# Designing a minibinder for a YbjN domain protein

The surface this binder starts on is the exposed edge of a β-strand, together with the loop that follows it and a few nearby hydrophobic side chains. It belongs to a YbjN domain-containing protein from Alphaproteobacteria. Every structure here is predicted, and every verdict on binding is computed from those structures rather than measured.

Target sequence: MIANSAGKARRGADGAGRKGESDMAMGLVCRAAVKRARLVAAVALAAALCMAEARAQTAMLLDASDPERIAQLMQSRGFQAEVARDGRGDPLIRSAAEGIGFVIQFFGCRENANCRSIQYAVSFRMGKPPTLEAINQFNQTRTLGEASLTEAGLPRLTYFMTLEGGVSEANFLYAFQLWRSVLRAFVEHIGFRA

Starting binder, 87 residues: MSFDPDAGPIFYNMTPEHKEAVKKEVEKIRKEMSGSPPFKVEIIEYPGALAIIIKSKSKKVRREFLERVKKAMDRVDKEIKEKHKKQ

Computed backbone of the complex, before any changes:
């Protein structure tokens, strides 16, 4: 199929005709290019805004790679929280609540940093610790934490939680409130007096 | 003692009986190590807790002291448990 461009009348009319067609084709290409450029710019802007929102949400999440931020959050709520190191060199937070001292241990660490999980832990040194039966009874009535006796017979309470993937500060603070609640109940159950 | 999963050099949640027994052991350790390079031991007492702090420029002295304290804690825990055991 041959285009209707078979006319060999080219001189000035041919040049003017070509210029006219070139101007119209350029106009169509410019409008189409502007519409495509506006669409590309709108998509790019939308993508940039989505990425900015995702980064802000991630920055608000709390995880076990930042023990100082965890400690600062606890301090902002009026609790003692001192960042230290355990015997392996991993992070440790020393704290107290309900008149009882406890630690937050860090697990899943790489080279003593970038940890994935935490565990609240407490032990008691008392002359007459509870029986294993009393420990079992405590565990049967609770959905949070684990009570035990150490090999030396010391009462111990732990609460493990992963922070992998991040949690909100509100989630962390609620979990901490639950820890304080179970800690208070355990102290009463075992009869510990300082 | 950061080697105890519950704490570093601070021993939490101790009855008065445990606190007194541990203080006695720490004094024995300090005396036993009197021939070592210079060091200072501080015992800070809280309700239900003791902080036992070793200050020395020697890492070897600090490590040996903390190991002896760990062993002494195990002995105290065992002795007090046996004292209160019913036959």

The starting interface centers on target Arg125. The binder's Asn13 and Thr15 hydrogen-bond to its backbone, Met14, His18 and Met73 lie against it, and Asp77 pairs with its positive charge. Each trial makes swaps in the current lead, the best binder so far.

Trial 1. The model suggests that Asn13 to Phe with Met14 to Asn leaves affinity lower than before. Asn13 had hydrogen-bonded to the backbone of target Gly101 and Ser123, and the variant has no reliable binding position. A phenylalanine side chain cannot make such bonds, which may explain the loss, though losing Met14 could also matter.

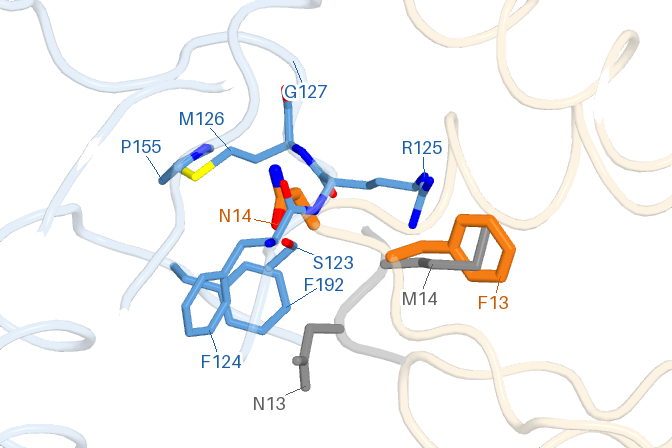
Asn13 to Phe and Met14 to Asn, overlaid on the earlier pose, with old side chains gray, new ones orange, and target residues including Ser123, Arg125 and Phe192 blue. In every panel, a dashed line is a polar contact in that particular model; a bond that most other predictions lack is treated as absent in the text.

Trial 2. Phe3 to His with Lys81 to His is predicted to be favorable for binding. Neither residue at loop position 3 holds a contact. In the second helix, Lys81 only grazed target Ala152, whereas His81 rests against it, and binder Asp77 now also presses on target Arg125. The compact ring plausibly fits better there. This becomes the current lead.

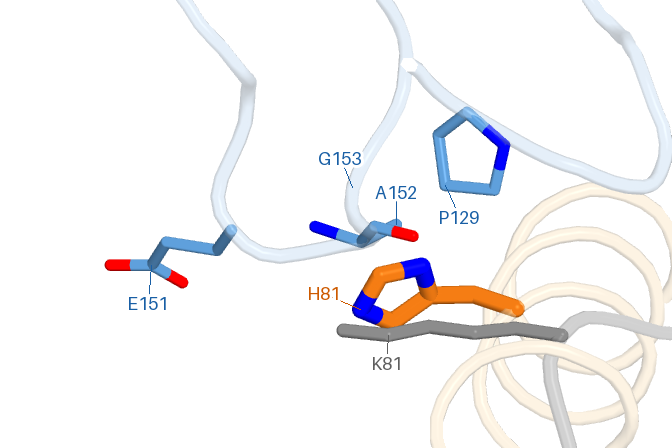
Lys81 to His beside target Pro129, Ala152 and Gly153.

Trial 3. Computed affinity following Phe11 to Glu and Asn13 to Gln turns out much lower. The model cannot place this variant with confidence. Phe11, in the first strand, had no stable target contact, so suspicion falls on glutamine being too long for Asn13's hydrogen bonds. A charge at position 11 might also disturb the binder's fold.

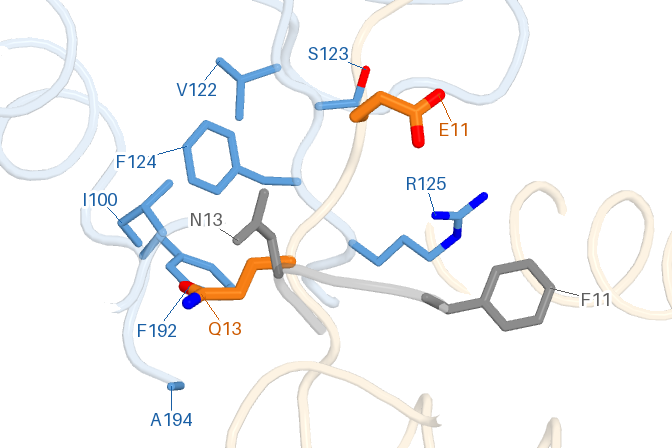
Asn13 to Gln and Phe11 to Glu, overlaid on the earlier pose near target Ser123, Phe124 and Arg125.

Trial 4. With Phe11 to Arg and Asp77 to Glu, the modelled association seems to deteriorate. No dependable pose emerges. Glutamate keeps the charge that paired Asp77 with target Arg125, so its extra length, the loss of Phe11 or both could be responsible.

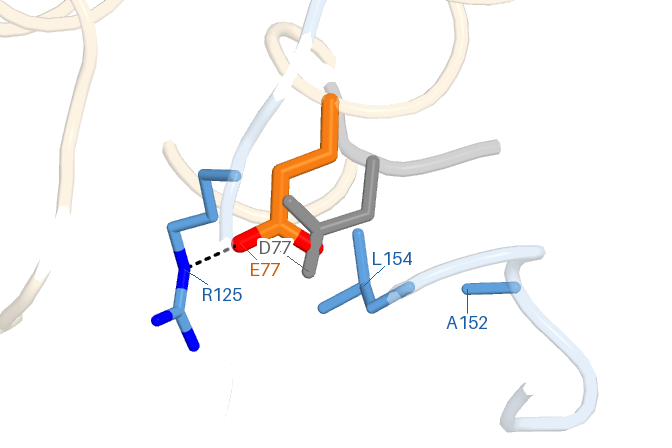
Asp77 to Glu beside target Arg125, Ala152 and Leu154.

Trial 5. After His3 to Phe, Gly8 to Trp and Thr15 to Ser, the binder is expected to gain affinity over the current lead. Ser15 keeps the backbone bond to target Arg125 but sheds threonine's contacts with Met126 and Phe192. Binder Tyr12 gains a hydrogen bond to target Gln80 and a contact with Ala96. Neither Phe3 nor Trp8 steadily touches the target, so the benefit may be indirect. All three swaps carry forward.

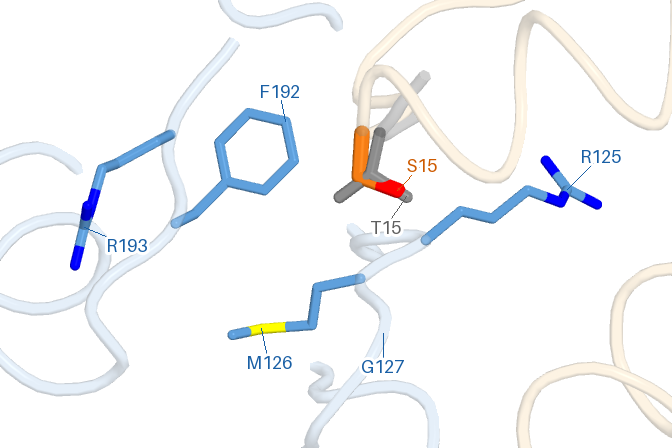
Thr15 to Ser beside target Arg125, Met126 and Phe192.

Trial 6. The model suggests that Gly48 to Asp with His81 to Phe leaves affinity far lower than before. The binder's placement becomes uncertain. In the current lead, His81 hydrogen-bonds to the backbone of target Ala152, which a phenyl ring cannot do. Gly48 only brushed target Ala194, but its loop may need glycine's flexibility.

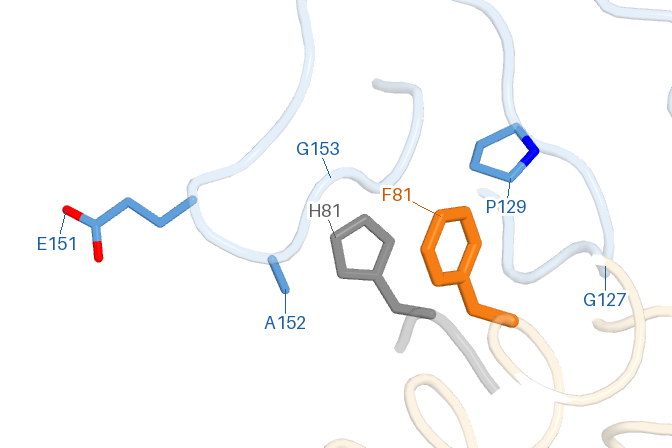
His81 to Phe beside target Pro129, Ala152 and Gly153.

Trial 7. His18 to Glu with Asp77 to Tyr is predicted to be strongly unfavorable for binding. Both original residues held target Arg125, His18 by a hydrogen bond to its backbone and Asp77 by a salt bridge. Disturbing both at once may be why the model finds no convincing pose.

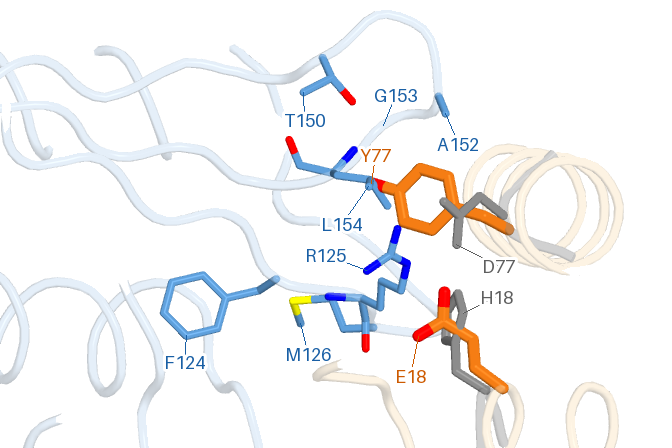
Asp77 to Tyr and His18 to Glu, overlaid on the earlier pose near target Arg125, Met126 and Leu154.

Trial 8. Predicted affinity following Glu17 to Ala, His18 to Phe and Asp77 to Val turns out lower. Position 17 stays at the fringe. Phe18 still meets target Arg125 but lacks the hydrogen bond, and Val77 leans on target Leu154 with no salt bridge. New contacts from binder Ser15 and Ile80 to the target's loop around Gly127 apparently fail to make up for those polar interactions.

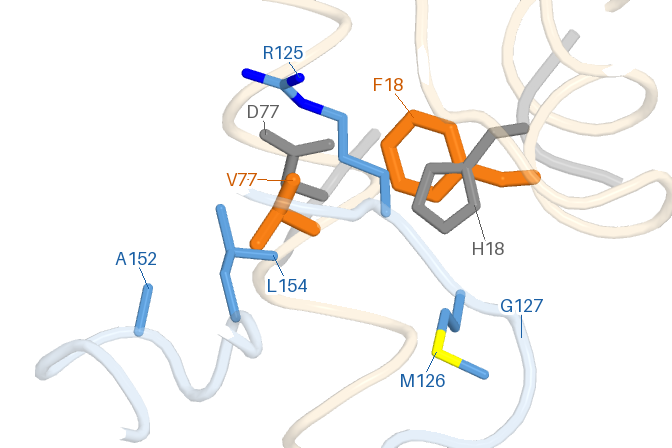
His18 to Phe and Asp77 to Val beside target Arg125, Met126 and Leu154.

Trial 9. With Pro16 to Met and Met73 to Gln, the modelled association seems to deteriorate sharply. Pro16, in the first helix, sat against target Ala194, and Met73 against target Arg125. Their replacements hardly reach either partner. Methionine at 73 probably suits the hydrocarbon stretch of the arginine better than a polar amide does.

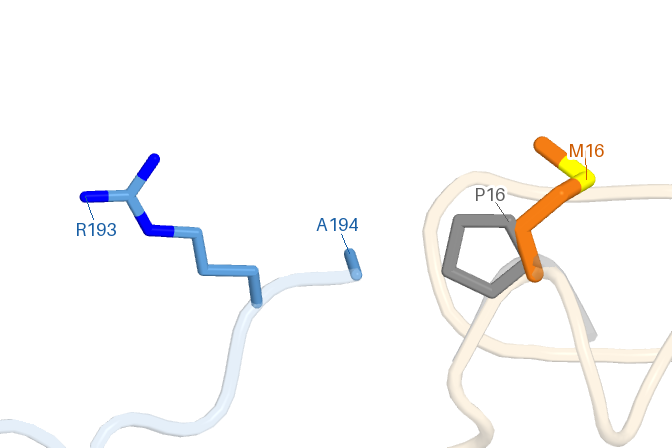
Pro16 to Met beside target Arg193 and Ala194.

Trial 10. After Ser15 to Ala and His81 to Phe, the binder is expected to show a large loss in affinity. Ala15 keeps its backbone bond, but Phe81 gives up the hydrogen bond to target Ala152 and lies against Pro129. The binder shifts, and its Tyr12 loses hold of target Gln80, Ala96 and Gly101. As in trial 6, histidine's polarity may be what is missed.

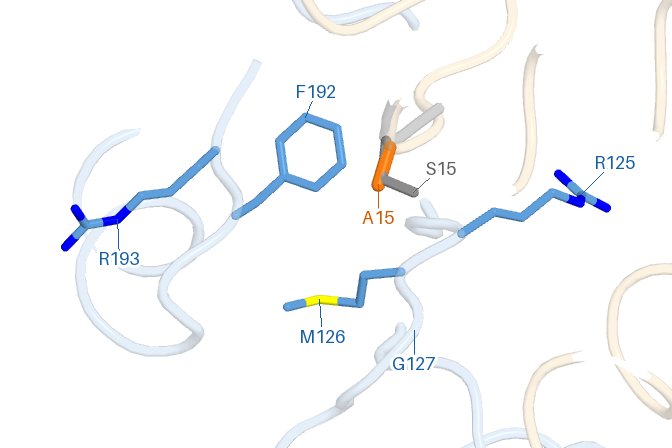
Ser15 to Ala beside target Arg125, Met126 and Gly127.

Trial 11. The model suggests that Pro9 to Glu with His18 to Asn leaves affinity far higher than before. Pro9, in the first strand, had no lasting target contact. Glu9 forms a salt bridge with target Arg94, lies against Ala84 and Leu92, and pairs backbone to backbone with Arg85. Unlike proline, glutamate offers both a charge and a backbone NH, which plausibly helps it join this target strand. The pose shifts, bringing binder Phe3 onto target Val83 and binder Trp8 onto target Asp86 and Gly87. Asn18 keeps only the contact with target Met126, so Glu9 looks the likelier cause, though neither swap is tested alone. Both carry forward.

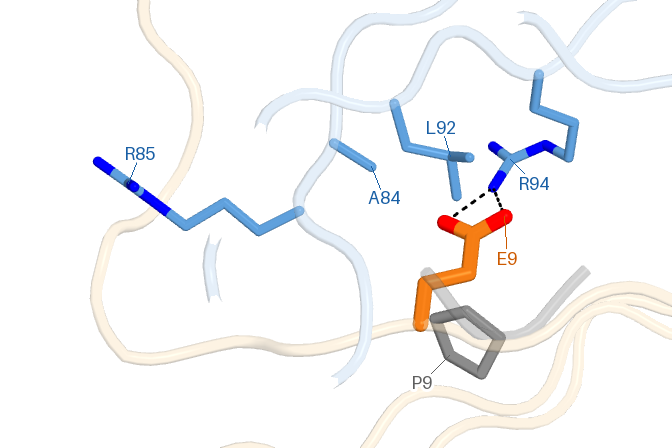
Pro9 to Glu near target Ala84, Arg85, Leu92 and Arg94, with the earlier binder overlaid on the variant's pose.

Trial 12. Tyr12 to Lys with Ile53 to Thr is predicted to be highly unfavorable for binding. The variant cannot be reliably placed. In the current lead, Tyr12 covers target Ser123, Arg125 and Leu154, so lysine would replace a broad ring with a positive charge beside an arginine. Ile53, in the third strand, scarcely reaches target Arg94 and may matter more to the fold.

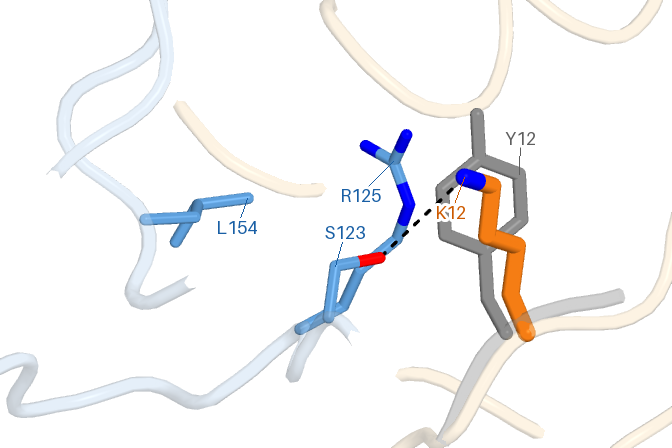
Tyr12 to Lys beside target Ser123, Arg125 and Leu154.

Trial 13. Computed affinity following Phe11 to Asp and Asn18 to Gln turns out much lower. Phe11 now nestles among target Arg94, Gly101, Phe102 and Val103, a patch that aspartate only skims. Gln18 moves from target Met126 to Arg125, and binder Trp8 and Glu9 lose some contacts. Despite the nearby arginine, position 11 appears to need hydrophobic bulk more than negative charge.

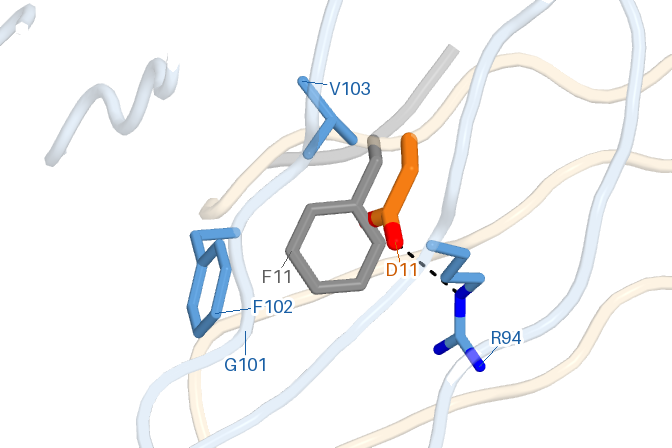
Phe11 to Asp beside target Arg94, Gly101, Phe102 and Val103.

Trial 14. With Met73 to Phe and Asp74 to Glu, the predicted association seems to deteriorate badly. Met73 lay along target Arg125 while Asp74 formed a salt bridge to it. The larger replacements may crowd the arginine, but there is no trustworthy pose to confirm this.

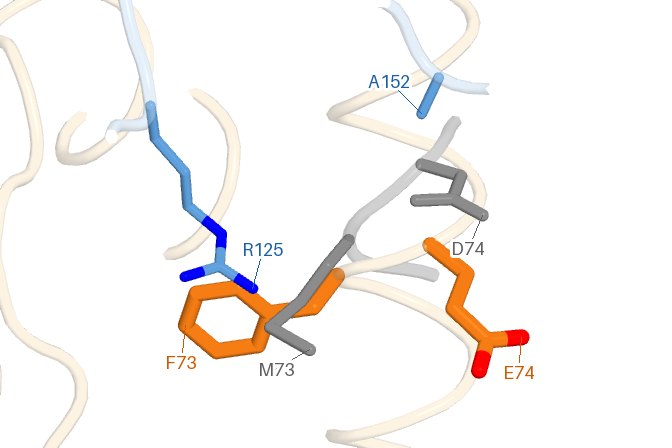
Met73 to Phe and Asp74 to Glu beside target Arg125 and Ala152.

Trial 15. After Met1 to Lys, Trp8 to Asn and Asn13 to Ile, the binder is expected to fall far below the current lead in affinity. The model settles on no clear arrangement. Met1 was peripheral, but Trp8 spread across target Arg85, Asp86, Gly87 and Gly89, probably too wide a surface for asparagine. Isoleucine also lacks the amide with which Asn13 could bond to target Gly101.

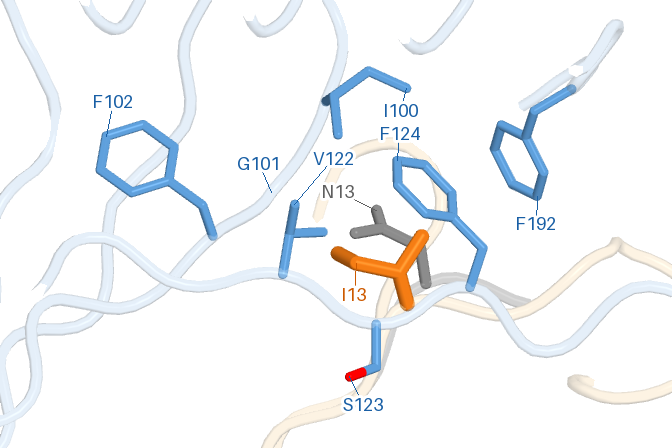
Asn13 to Ile beside target Gly101, Ser123, Phe124 and Phe192.

Trial 16. The model suggests that Gly48 to Asn with Met73 to Ile leaves affinity far lower than before. Asn48 adds contacts with target Ile100, Phe192 and Ala194 and a hydrogen bond to Gly101, and Ile73 still meets target Arg125. However, binder Glu9 loses target Leu92, and binder Tyr12 loses target Ser123 and Leu154. Filling one gap may lever the first strand out of its best fit.

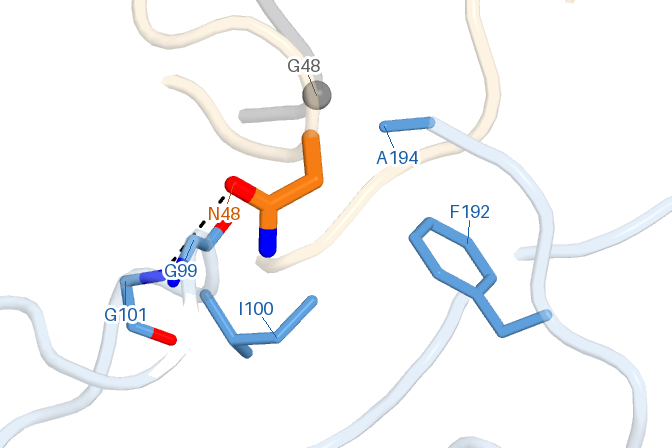
Gly48 to Asn beside target Ile100, Gly101, Phe192 and Ala194.

Trial 17. Trp8 to Gln with Asn13 to Leu is predicted to be very unfavorable for binding. No credible pose is found. Leucine is close to asparagine in size, but its side chain cannot hydrogen-bond to target Gly101, and glutamine lacks the flat face that Trp8 laid over target Asp86 and Gly87. Either change could account for the result.

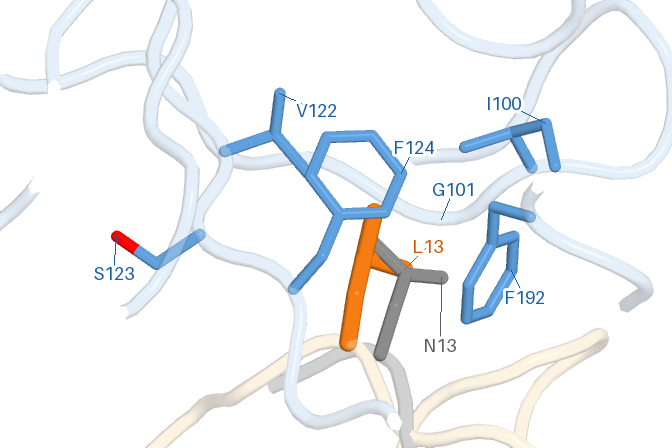
Asn13 to Leu beside target Gly101, Ser123, Phe124 and Phe192.

The best design is the one from trial 11, predicted to bind far better than the start. Its net swaps are Gly8 to Trp, Pro9 to Glu, Thr15 to Ser, His18 to Asn and Lys81 to His.

Final binder: MSFDPDAWEIFYNMSPENKEAVKKEVEKIRKEMSGSPPFKVEIIEYPGALAIIIKSKSKKVRREFLERVKKAMDRVDKEIHEKHKKQ

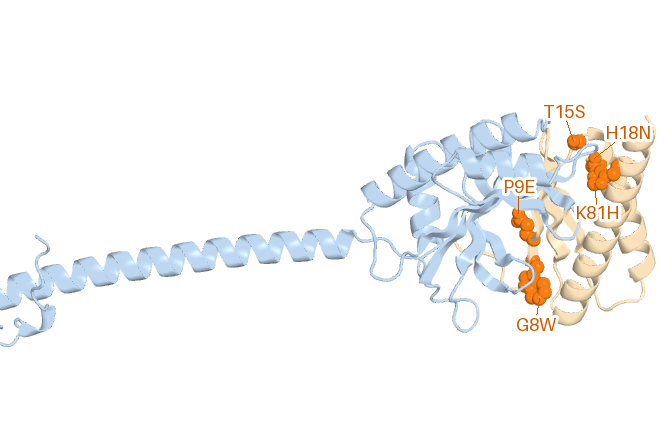
The final complex, with the target pale blue, the binder pale orange and side chains that differ from the start as orange spheres.

The predictions favor a binder whose first strand hydrogen-bonds to the target's backbone in two places, at Arg85 and at Ser123 and Arg125. Along that strand they favor a broad aromatic at 8, glutamate at 9 facing target Arg94, aromatic rings at 11 and 12, and asparagine at 13. In the second helix they favor flexible Met73 and the short acids Asp74 and Asp77 around target Arg125, with a polar histidine at 81 able to bond to nearby target backbone.

Because swaps always came in groups, these preferences are inferences. The computed results argue against proline at 9, charges at 11 or 12, longer or hydrophobic replacements for Asn13, trading Gly48 for aspartate or asparagine, and giving up the polar interactions at 77 and 81 for hydrophobic contact.